User: The target is the transcriptional regulator SarA/SarZ/Rot-like helix-turn-helix domain-containing protein from Propionigenium maris.

Target sequence: MVEILLKTDQLYKHLKEEYHLSRTDILLLCVVEKLKKATLYKLDESLSVDRSLIVRRIRELEREEYIYKTKEGRCNEIHLRSKANRVIREVKNCKWSLLEEGA

Starting minibinder: QDEIEEALEEIGEENPEYSWVVSAAIFLLKSKKKKSKKFKRIIYKILKSGGGFEALFAVVILLL

Structure prediction before any mutation:
């Protein structure tokens, strides 16, 4: 357990230094990648959260070129740019290391 | 799994500013059907550690 918390904290500090992302921003990018059809509506509905907070973080991520939106019918879909994919890859590498247990 | 969801819900009720992270963790937990008892025990221990948001961050990463 302590090693897991240490490694995830090291991941966060690295991503904060490299990309200037908060923990919440990192997690939001990963959740968007996990959703097949990520929309602001689906994020708001599925996560049952303070909508103003989520909207504010998404707007900032768009401004910083981590994501872009396209209009698909009546919904705006959120898509990951390559910058976001690099962050997500580092998170997945950390997860993979943690799942190797005892490594 | 029900114990993990209850622990997550308790954290969300006590910390409204993290509620979206708790919701994400529950979503990810429900999207995975089979998890070992060891994995579930690790998640539960992290959530009960009192580590707050750092613990939630680790749990969401493990559930991805």
């Amino acid at each position: 357990m302590v090693e897991i918390l240490l490694k995830t904290d090291q991941l966060y500090k690295h991503l904060k230094e490299e990309y200037h992302l908060s923990r919440t921003d990192i997690l939001l990018l990963c959740v968007v990648e996990k959703l097949k059809k990520a929309t602001l509506y689906k994020l708001d509905e599925s996560l049952s959260v303070d909508r103003s907070l989520i909207v504010r973080r998404i707007r900032e991520l768009e401004r910083e070129e981590y994501i872009y939106k396209t209009k698909e019918g009546r919904c705006n879909e959120i898509h990951l740019r390559s910058k976001a994919n690099r962050v997500i890859r580092e998170v997945k590498n950390c997860k993979w290391s943690l799942l190797e247990e005892g490594a | 799994q029900d114990e993990i969801e209850e622990a997550l819900e308790e954290i969300g009720e006590e910390n409204p500013e993290y509620s979206w992270v708790v919701s994400a963790a529950i979503f990810l937990l429900k999207s995975k059907k089979k998890k070992s008892k060891k994995f579930k025990r690790i998640i539960y221990k992290i959530l009960k550690s009192g580590g707050g948001f750092e613990a939630l961050f680790a749990v969401v990463i493990l559930l991805l």

All structures and changes in binding discussed here are computed predictions, not measurements.

What do the binder replacements S23→V and I61→V do?

Model: This candidate ranks far worse, with no reliable placement on the target. Originally, S23 in helix 2 hydrogen-bonds to the backbone of target L47, and I61 in helix 4 packs against target T8, V91 and K95. Valine cannot make that side-chain bond and is shorter than isoleucine, so either replacement could contribute.

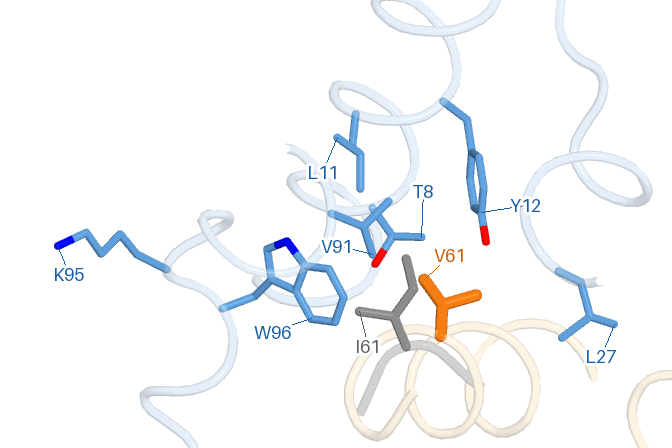
I61→V near target T8, V91 and K95, with the old side chain gray, the new one orange and target residues blue. Dashes in these pictures mark polar contacts in a single prediction; the discussion ignores those that don't recur across predictions.

User: What about S19→V with F57→W?

Model: The ranking is about level, so the start remains the working design. Position 19 only grazes the target either way. In helix 4, W57 keeps phenylalanine's contacts with target T8, Y12, R23 and I26, trading L27 for a hydrogen bond to the T8 backbone. The site seems to accommodate a larger aromatic ring.

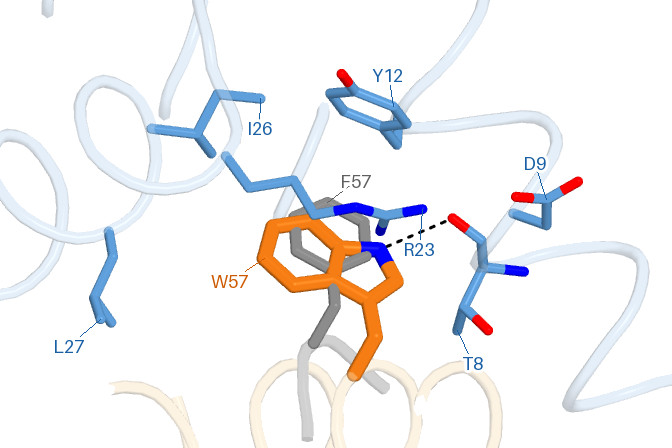
F57→W among target T8, Y12, R23 and I26.

User: And A24→K with F27→T, both in helix 2?

Model: They give a large predicted loss, and the binding pose becomes uncertain. A24 sits just beside target V31 and L47, where a long, charged lysine may not fit. Threonine also removes the ring that F27 rests on target L35.

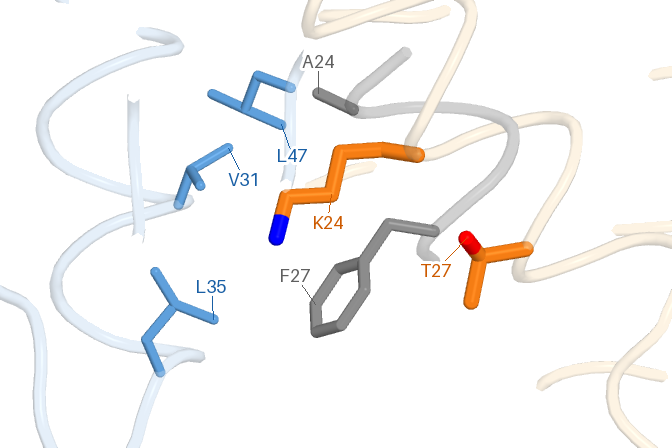
A24→K and F27→T, overlaid on the earlier pose, near target V31, L35 and L47.

User: How does K32→Y with L62→P fare?

Model: It ranks far worse, without a dependable pose. Tyrosine removes a loop charge near the similarly positive target K95, which looks harmless. Proline is the likelier problem, since it can disrupt helix 4 where L62 packs against target I4 and L98, but the two are not tested separately.

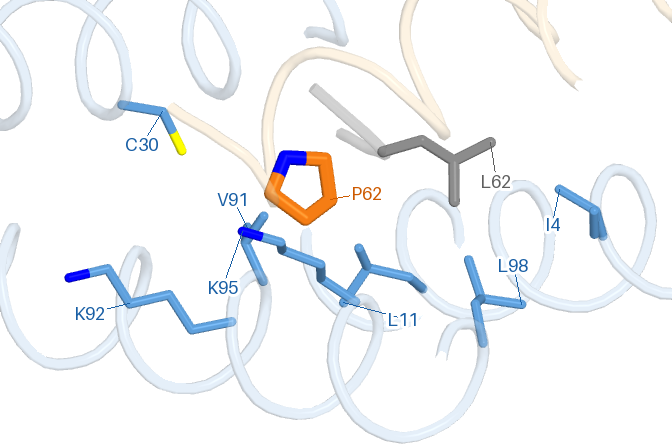
L62→P, overlaid on the earlier pose, near target I4 and L98.

User: What happens with A55→F and A58→R in helix 4?

Model: The candidate is a much poorer predicted binder, and no convincing complex emerges. A55 lightly brushes target L5, and A58 sits against target T8. Two bulky side chains in place of alanines plausibly hold the binder's helix away from the target's.

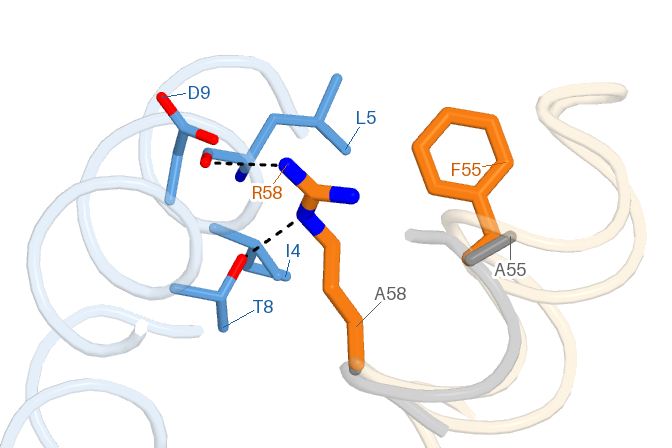
A55→F and A58→R beside target L5 and T8.

User: And F53→L with F57→R?

Model: These are predicted to impair binding severely, leaving the pose unresolved. Binder F53 lies on target R23 and T24, and F57 on T8, Y12, R23, I26 and L27. Both rings disappear, and arginine would bring positive charge to a largely hydrophobic site beside target R23.

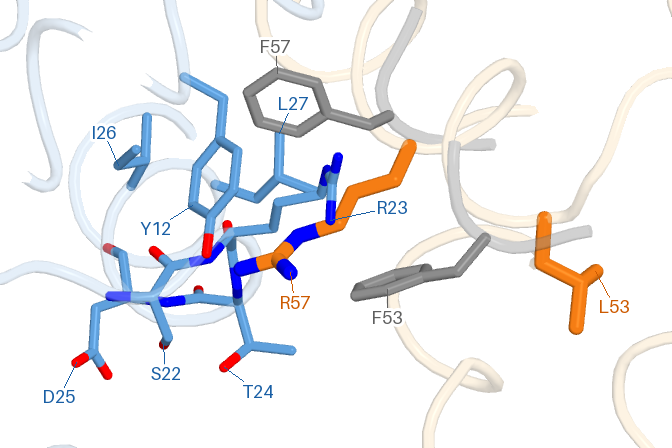
F53→L and F57→R, overlaid on the earlier pose, near target Y12, R23 and L27.

User: What do S23→T and F39→R do?

Model: They bring a predicted gain, and both enter the working design. Binder position 23 gives up its contacts with target L47 and packs on L43 instead. In helix 3, R39 lies against target L99, which phenylalanine hardly reaches. Threonine's methyl group and arginine's long aliphatic stem may each add packing.

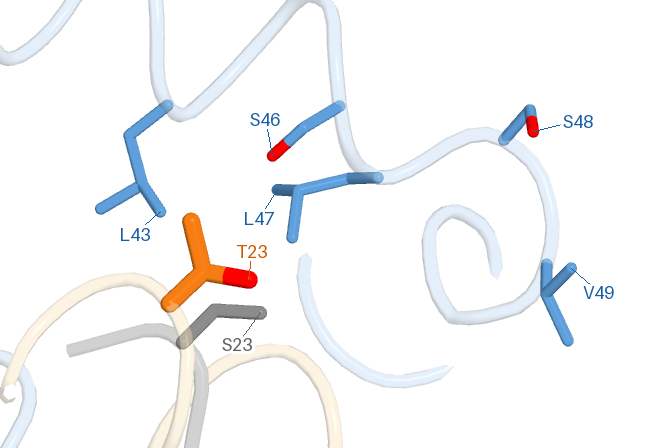
S23→T near target L43 and L47.

User: How about W20→E with K32→E?

Model: This candidate ranks better and becomes the working design. In helix 2, W20 covers target T24, L27, L28, L47 and I54. The smaller E20 hydrogen-bonds to target T24 and packs on L27 and V49. Binder K32 lies near target K34, so glutamate probably relieves repulsion, though it makes no lasting contact itself. The pose also shifts, letting binder S19 hydrogen-bond to target S48, so the gain cannot be assigned to one replacement.

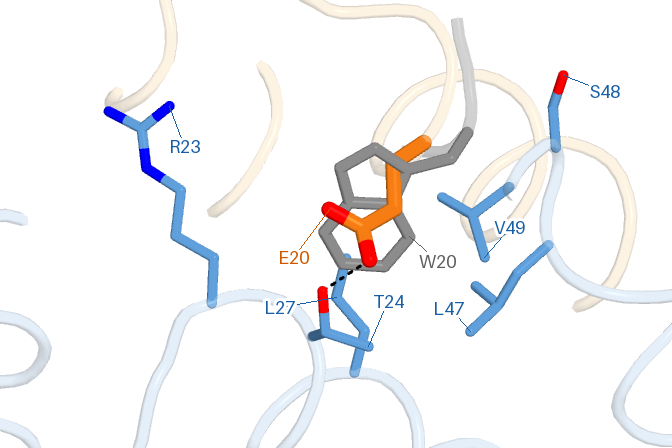
W20→E near target T24, L27 and V49, with the old binder overlaid on the new pose.

User: What about I42→V and L63→V?

Model: Predicted binding is essentially unchanged, and neither is kept. In helix 3, V42 still touches target G102 but loses L99. Position 63 hydrogen-bonds to target K34 through its backbone, which valine preserves. A new salt bridge between binder E32 and target K34 may offset the lost packing.

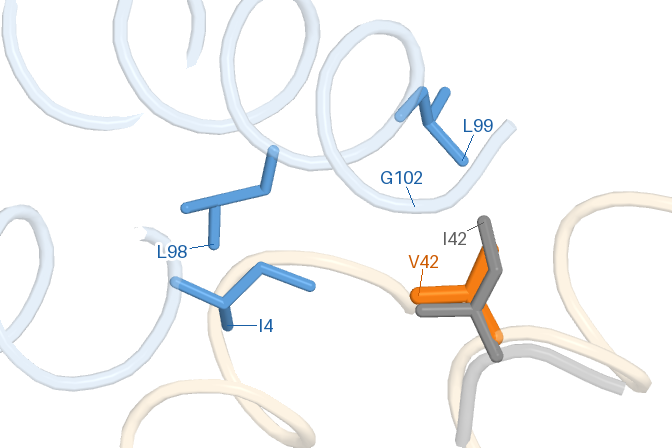
I42→V near target L99 and G102.

User: And L28→Y with I46→V?

Model: The pair ranks far worse. In helix 2, L28 packs on target K34, while tyrosine also reaches C30 and V31 and hydrogen-bonds to their backbone. In helix 3, V46 keeps isoleucine's contacts with target M1 and I4. These local contacts do not explain the loss, though binder S19 loses its bond to target S48, perhaps because the larger ring displaces helix 2.

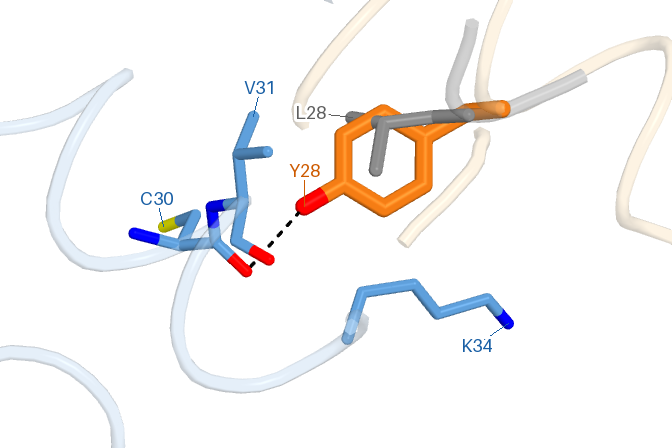
L28→Y beside target C30, V31 and K34.

User: What comes of T23→A with L62→I?

Model: There is no appreciable predicted change, so the working design stands. A23 packs on target L47 and S48, as T23 now does, and I62 keeps leucine's contacts with target L98 and L99. Threonine's hydroxyl appears dispensable here, and position 62 seems to accept a similar hydrophobic side chain.

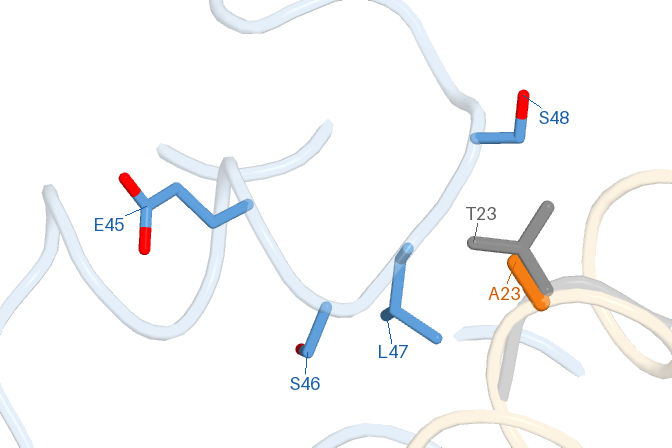
T23→A beside target L47 and S48.

User: How do K45→E and I61→W fare?

Model: They produce a large predicted loss, with no trustworthy pose. Binder K45 scarcely reaches target M1, whereas I61 nestles among target L11, V91, C94, K95 and L98. Tryptophan may be too large for that pocket, although the charge reversal could also matter.

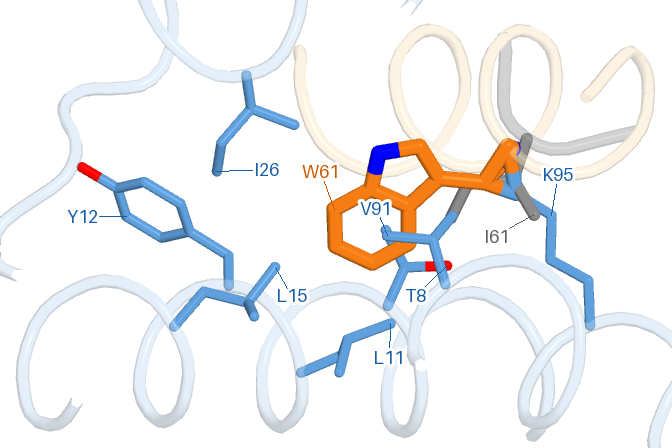
I61→W near target L11, V91 and K95.

User: What about I46→N and S49→P in helix 3?

Model: This is a far poorer predicted binder whose placement is uncertain. Binder I46 covers target M1 and I4, and S49 also touches M1. Asparagine puts a polar group on that hydrophobic patch, and proline may distort the helix presenting it.

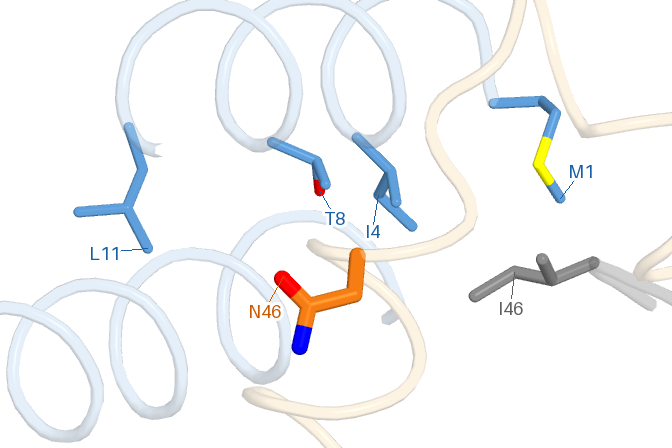
I46→N, overlaid on the earlier pose, near target M1 and I4.

User: And F27→N with E54→W?

Model: The candidate ranks worse. Binder F27 spans target V31, L35 and S46, but asparagine retains only S46. In helix 4, W54 removes a negative charge next to target D9 and adds contact with Y12. That looks helpful, so the lost hydrophobic cover at position 27 is the more plausible cause.

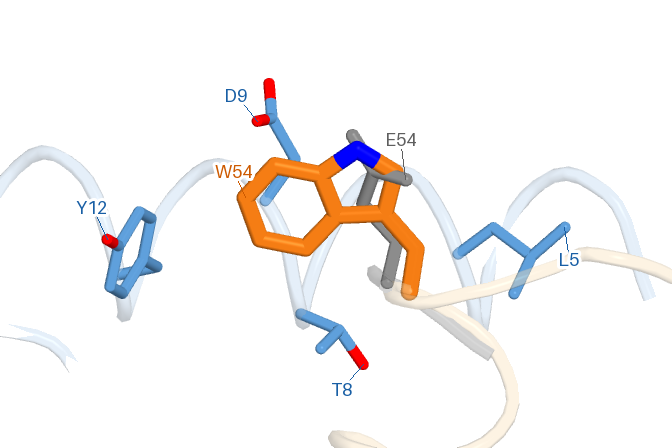
E54→W beside target D9 and Y12.

User: What do E20→R and A58→S do?

Model: They are predicted to impair binding greatly. Binder R20 loses glutamate's hydrogen bond to target T24 and its packing on L27, touching V49 and L53 instead. S58 stays against target T8 and adds a hydrogen bond to it. Position 20 looks the likelier culprit, though placing a hydroxyl in the close fit at 58 could also carry a cost.

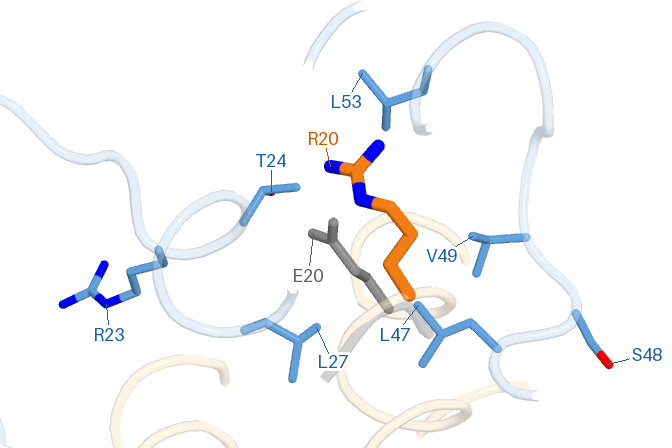
E20→R near target T24, L27, V49 and L53.

User: How about S19→G with E54→T?

Model: It ranks about the same and is not carried forward. Binder G19 still hydrogen-bonds to target S48, using its backbone. T54 removes the like-charge pairing with target D9 and packs on L5, T8 and D9. Glycine's flexibility in a helix might cancel a benefit from threonine, or both may be neutral.

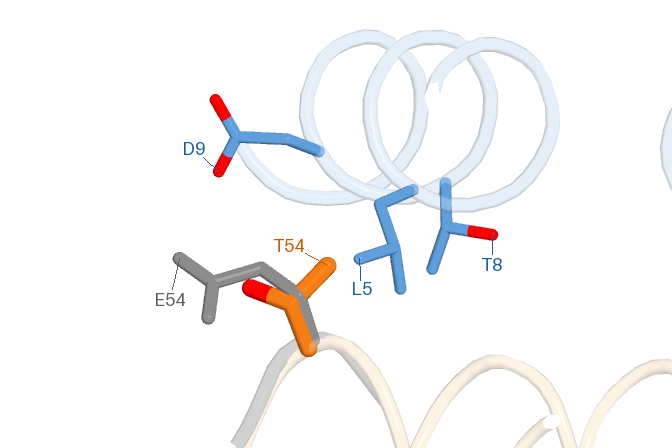
E54→T beside target L5, T8 and D9.

User: And S19→Q with A24→K?

Model: A large predicted loss follows, with no credible pose. In the working design, S19 hydrogen-bonds to target S48, and A24 lies close enough to target S46 for their backbones to bond. Both candidates containing K24 fare this way, suggesting little room for lysine, though neither isolates it.

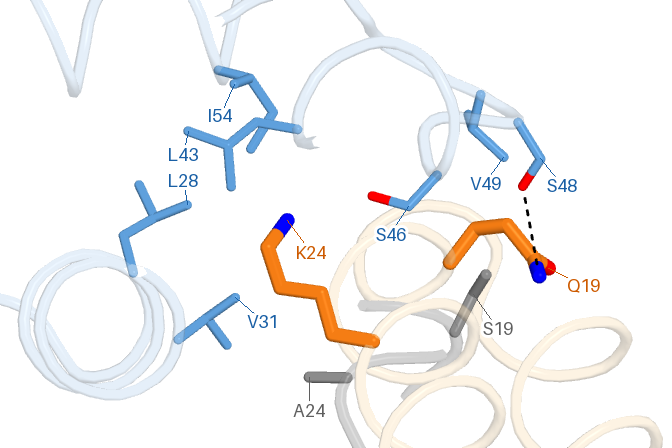
A24→K and S19→Q near target V31, S46 and S48.

User: What happens with E20→I and S31→W?

Model: The candidate ranks far worse. Binder I20 touches only target V49, losing L27 and the hydrogen bond to T24. In helix 2, W31 adds target L35 to serine's contact with K34, while binder S19 loses its bond to target S48. As with arginine at position 20, losing glutamate's contacts may loosen this end of the helix, though tryptophan's bulk could contribute.

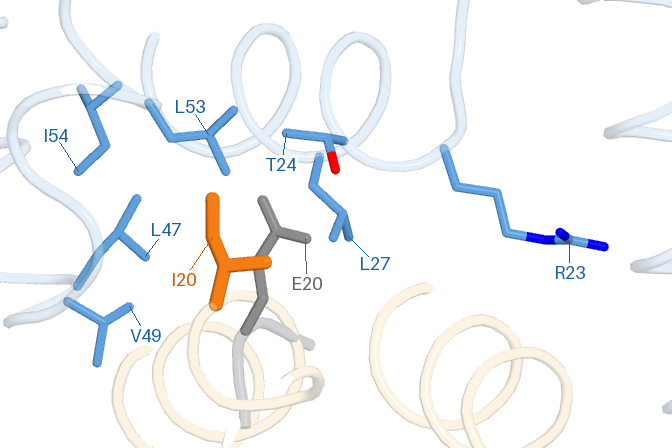
E20→I near target T24, L27 and V49.

User: What about S31→E with E54→T?

Model: They are predicted to improve binding, and both join the working design. Binder E31 packs on target K34 and L35, placing negative charge near the lysine. T54 again rests on target L5, T8 and D9 without repelling the aspartate. Since T54 gives no net gain alongside G19, E31 may be the main contributor, but neither is tested alone.

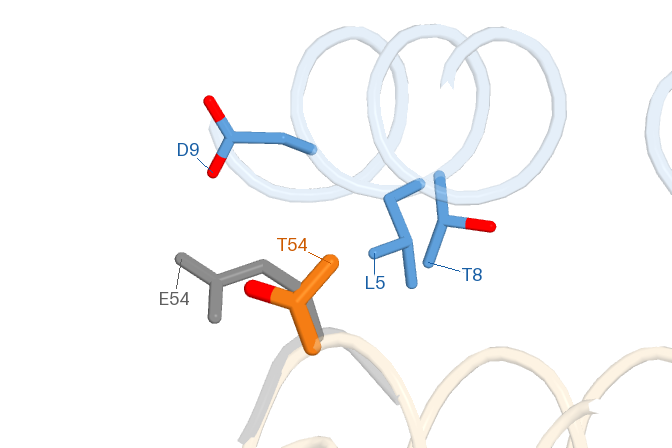
E54→T against target L5, T8 and D9.

User: Which design is best overall?

Model: The one carrying W20→E, S23→T, S31→E, K32→E, F39→R and E54→T. It ranks far better than the start, and its interface is predicted with confidence.

Final sequence: QDEIEEALEEIGEENPEYSEVVTAAIFLLKEEKKKSKKRKRIIYKILKSGGGFTALFAVVILLL

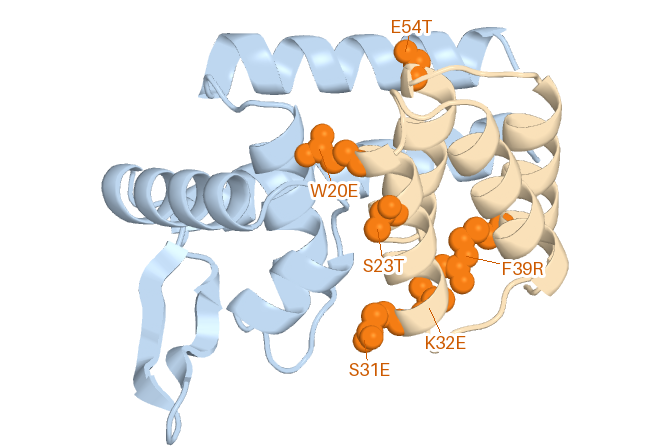
The whole final complex, with the target pale blue, the binder pale orange and side chains that differ from the start as orange spheres.

User: What does this target want from a binder?

Model: The predictions favor a hydrophobic core with well-matched polar edges, although paired replacements make each position's role an inference. Binder helix 4 carries much of that core: aromatic rings at 53 and 57 against target Y12, isoleucine at 61 in the pocket around target L11 and V91, and leucine or isoleucine at 62 on target L98 and L99. Binder F27 covers target V31 and L35, and I46 covers target M1 and I4. Alanine suits the close approaches at binder positions 24 and 58.

At the edges, the predictions favor glutamate at binder position 20 to bond with target T24, small residues at 19 and 23 beside target S48, and glutamates at 31 and 32 near target K34. A neutral threonine at 54 fits beside target D9, and arginine at 39 can reach target L99.

They disfavor bulky side chains at binder positions 24, 28, 58 and 61, polar or charged replacements at 27, 46 and 57, arginine or isoleucine at 20, and prolines in the contacting helices. Extra contacts alone do not assure a predicted gain.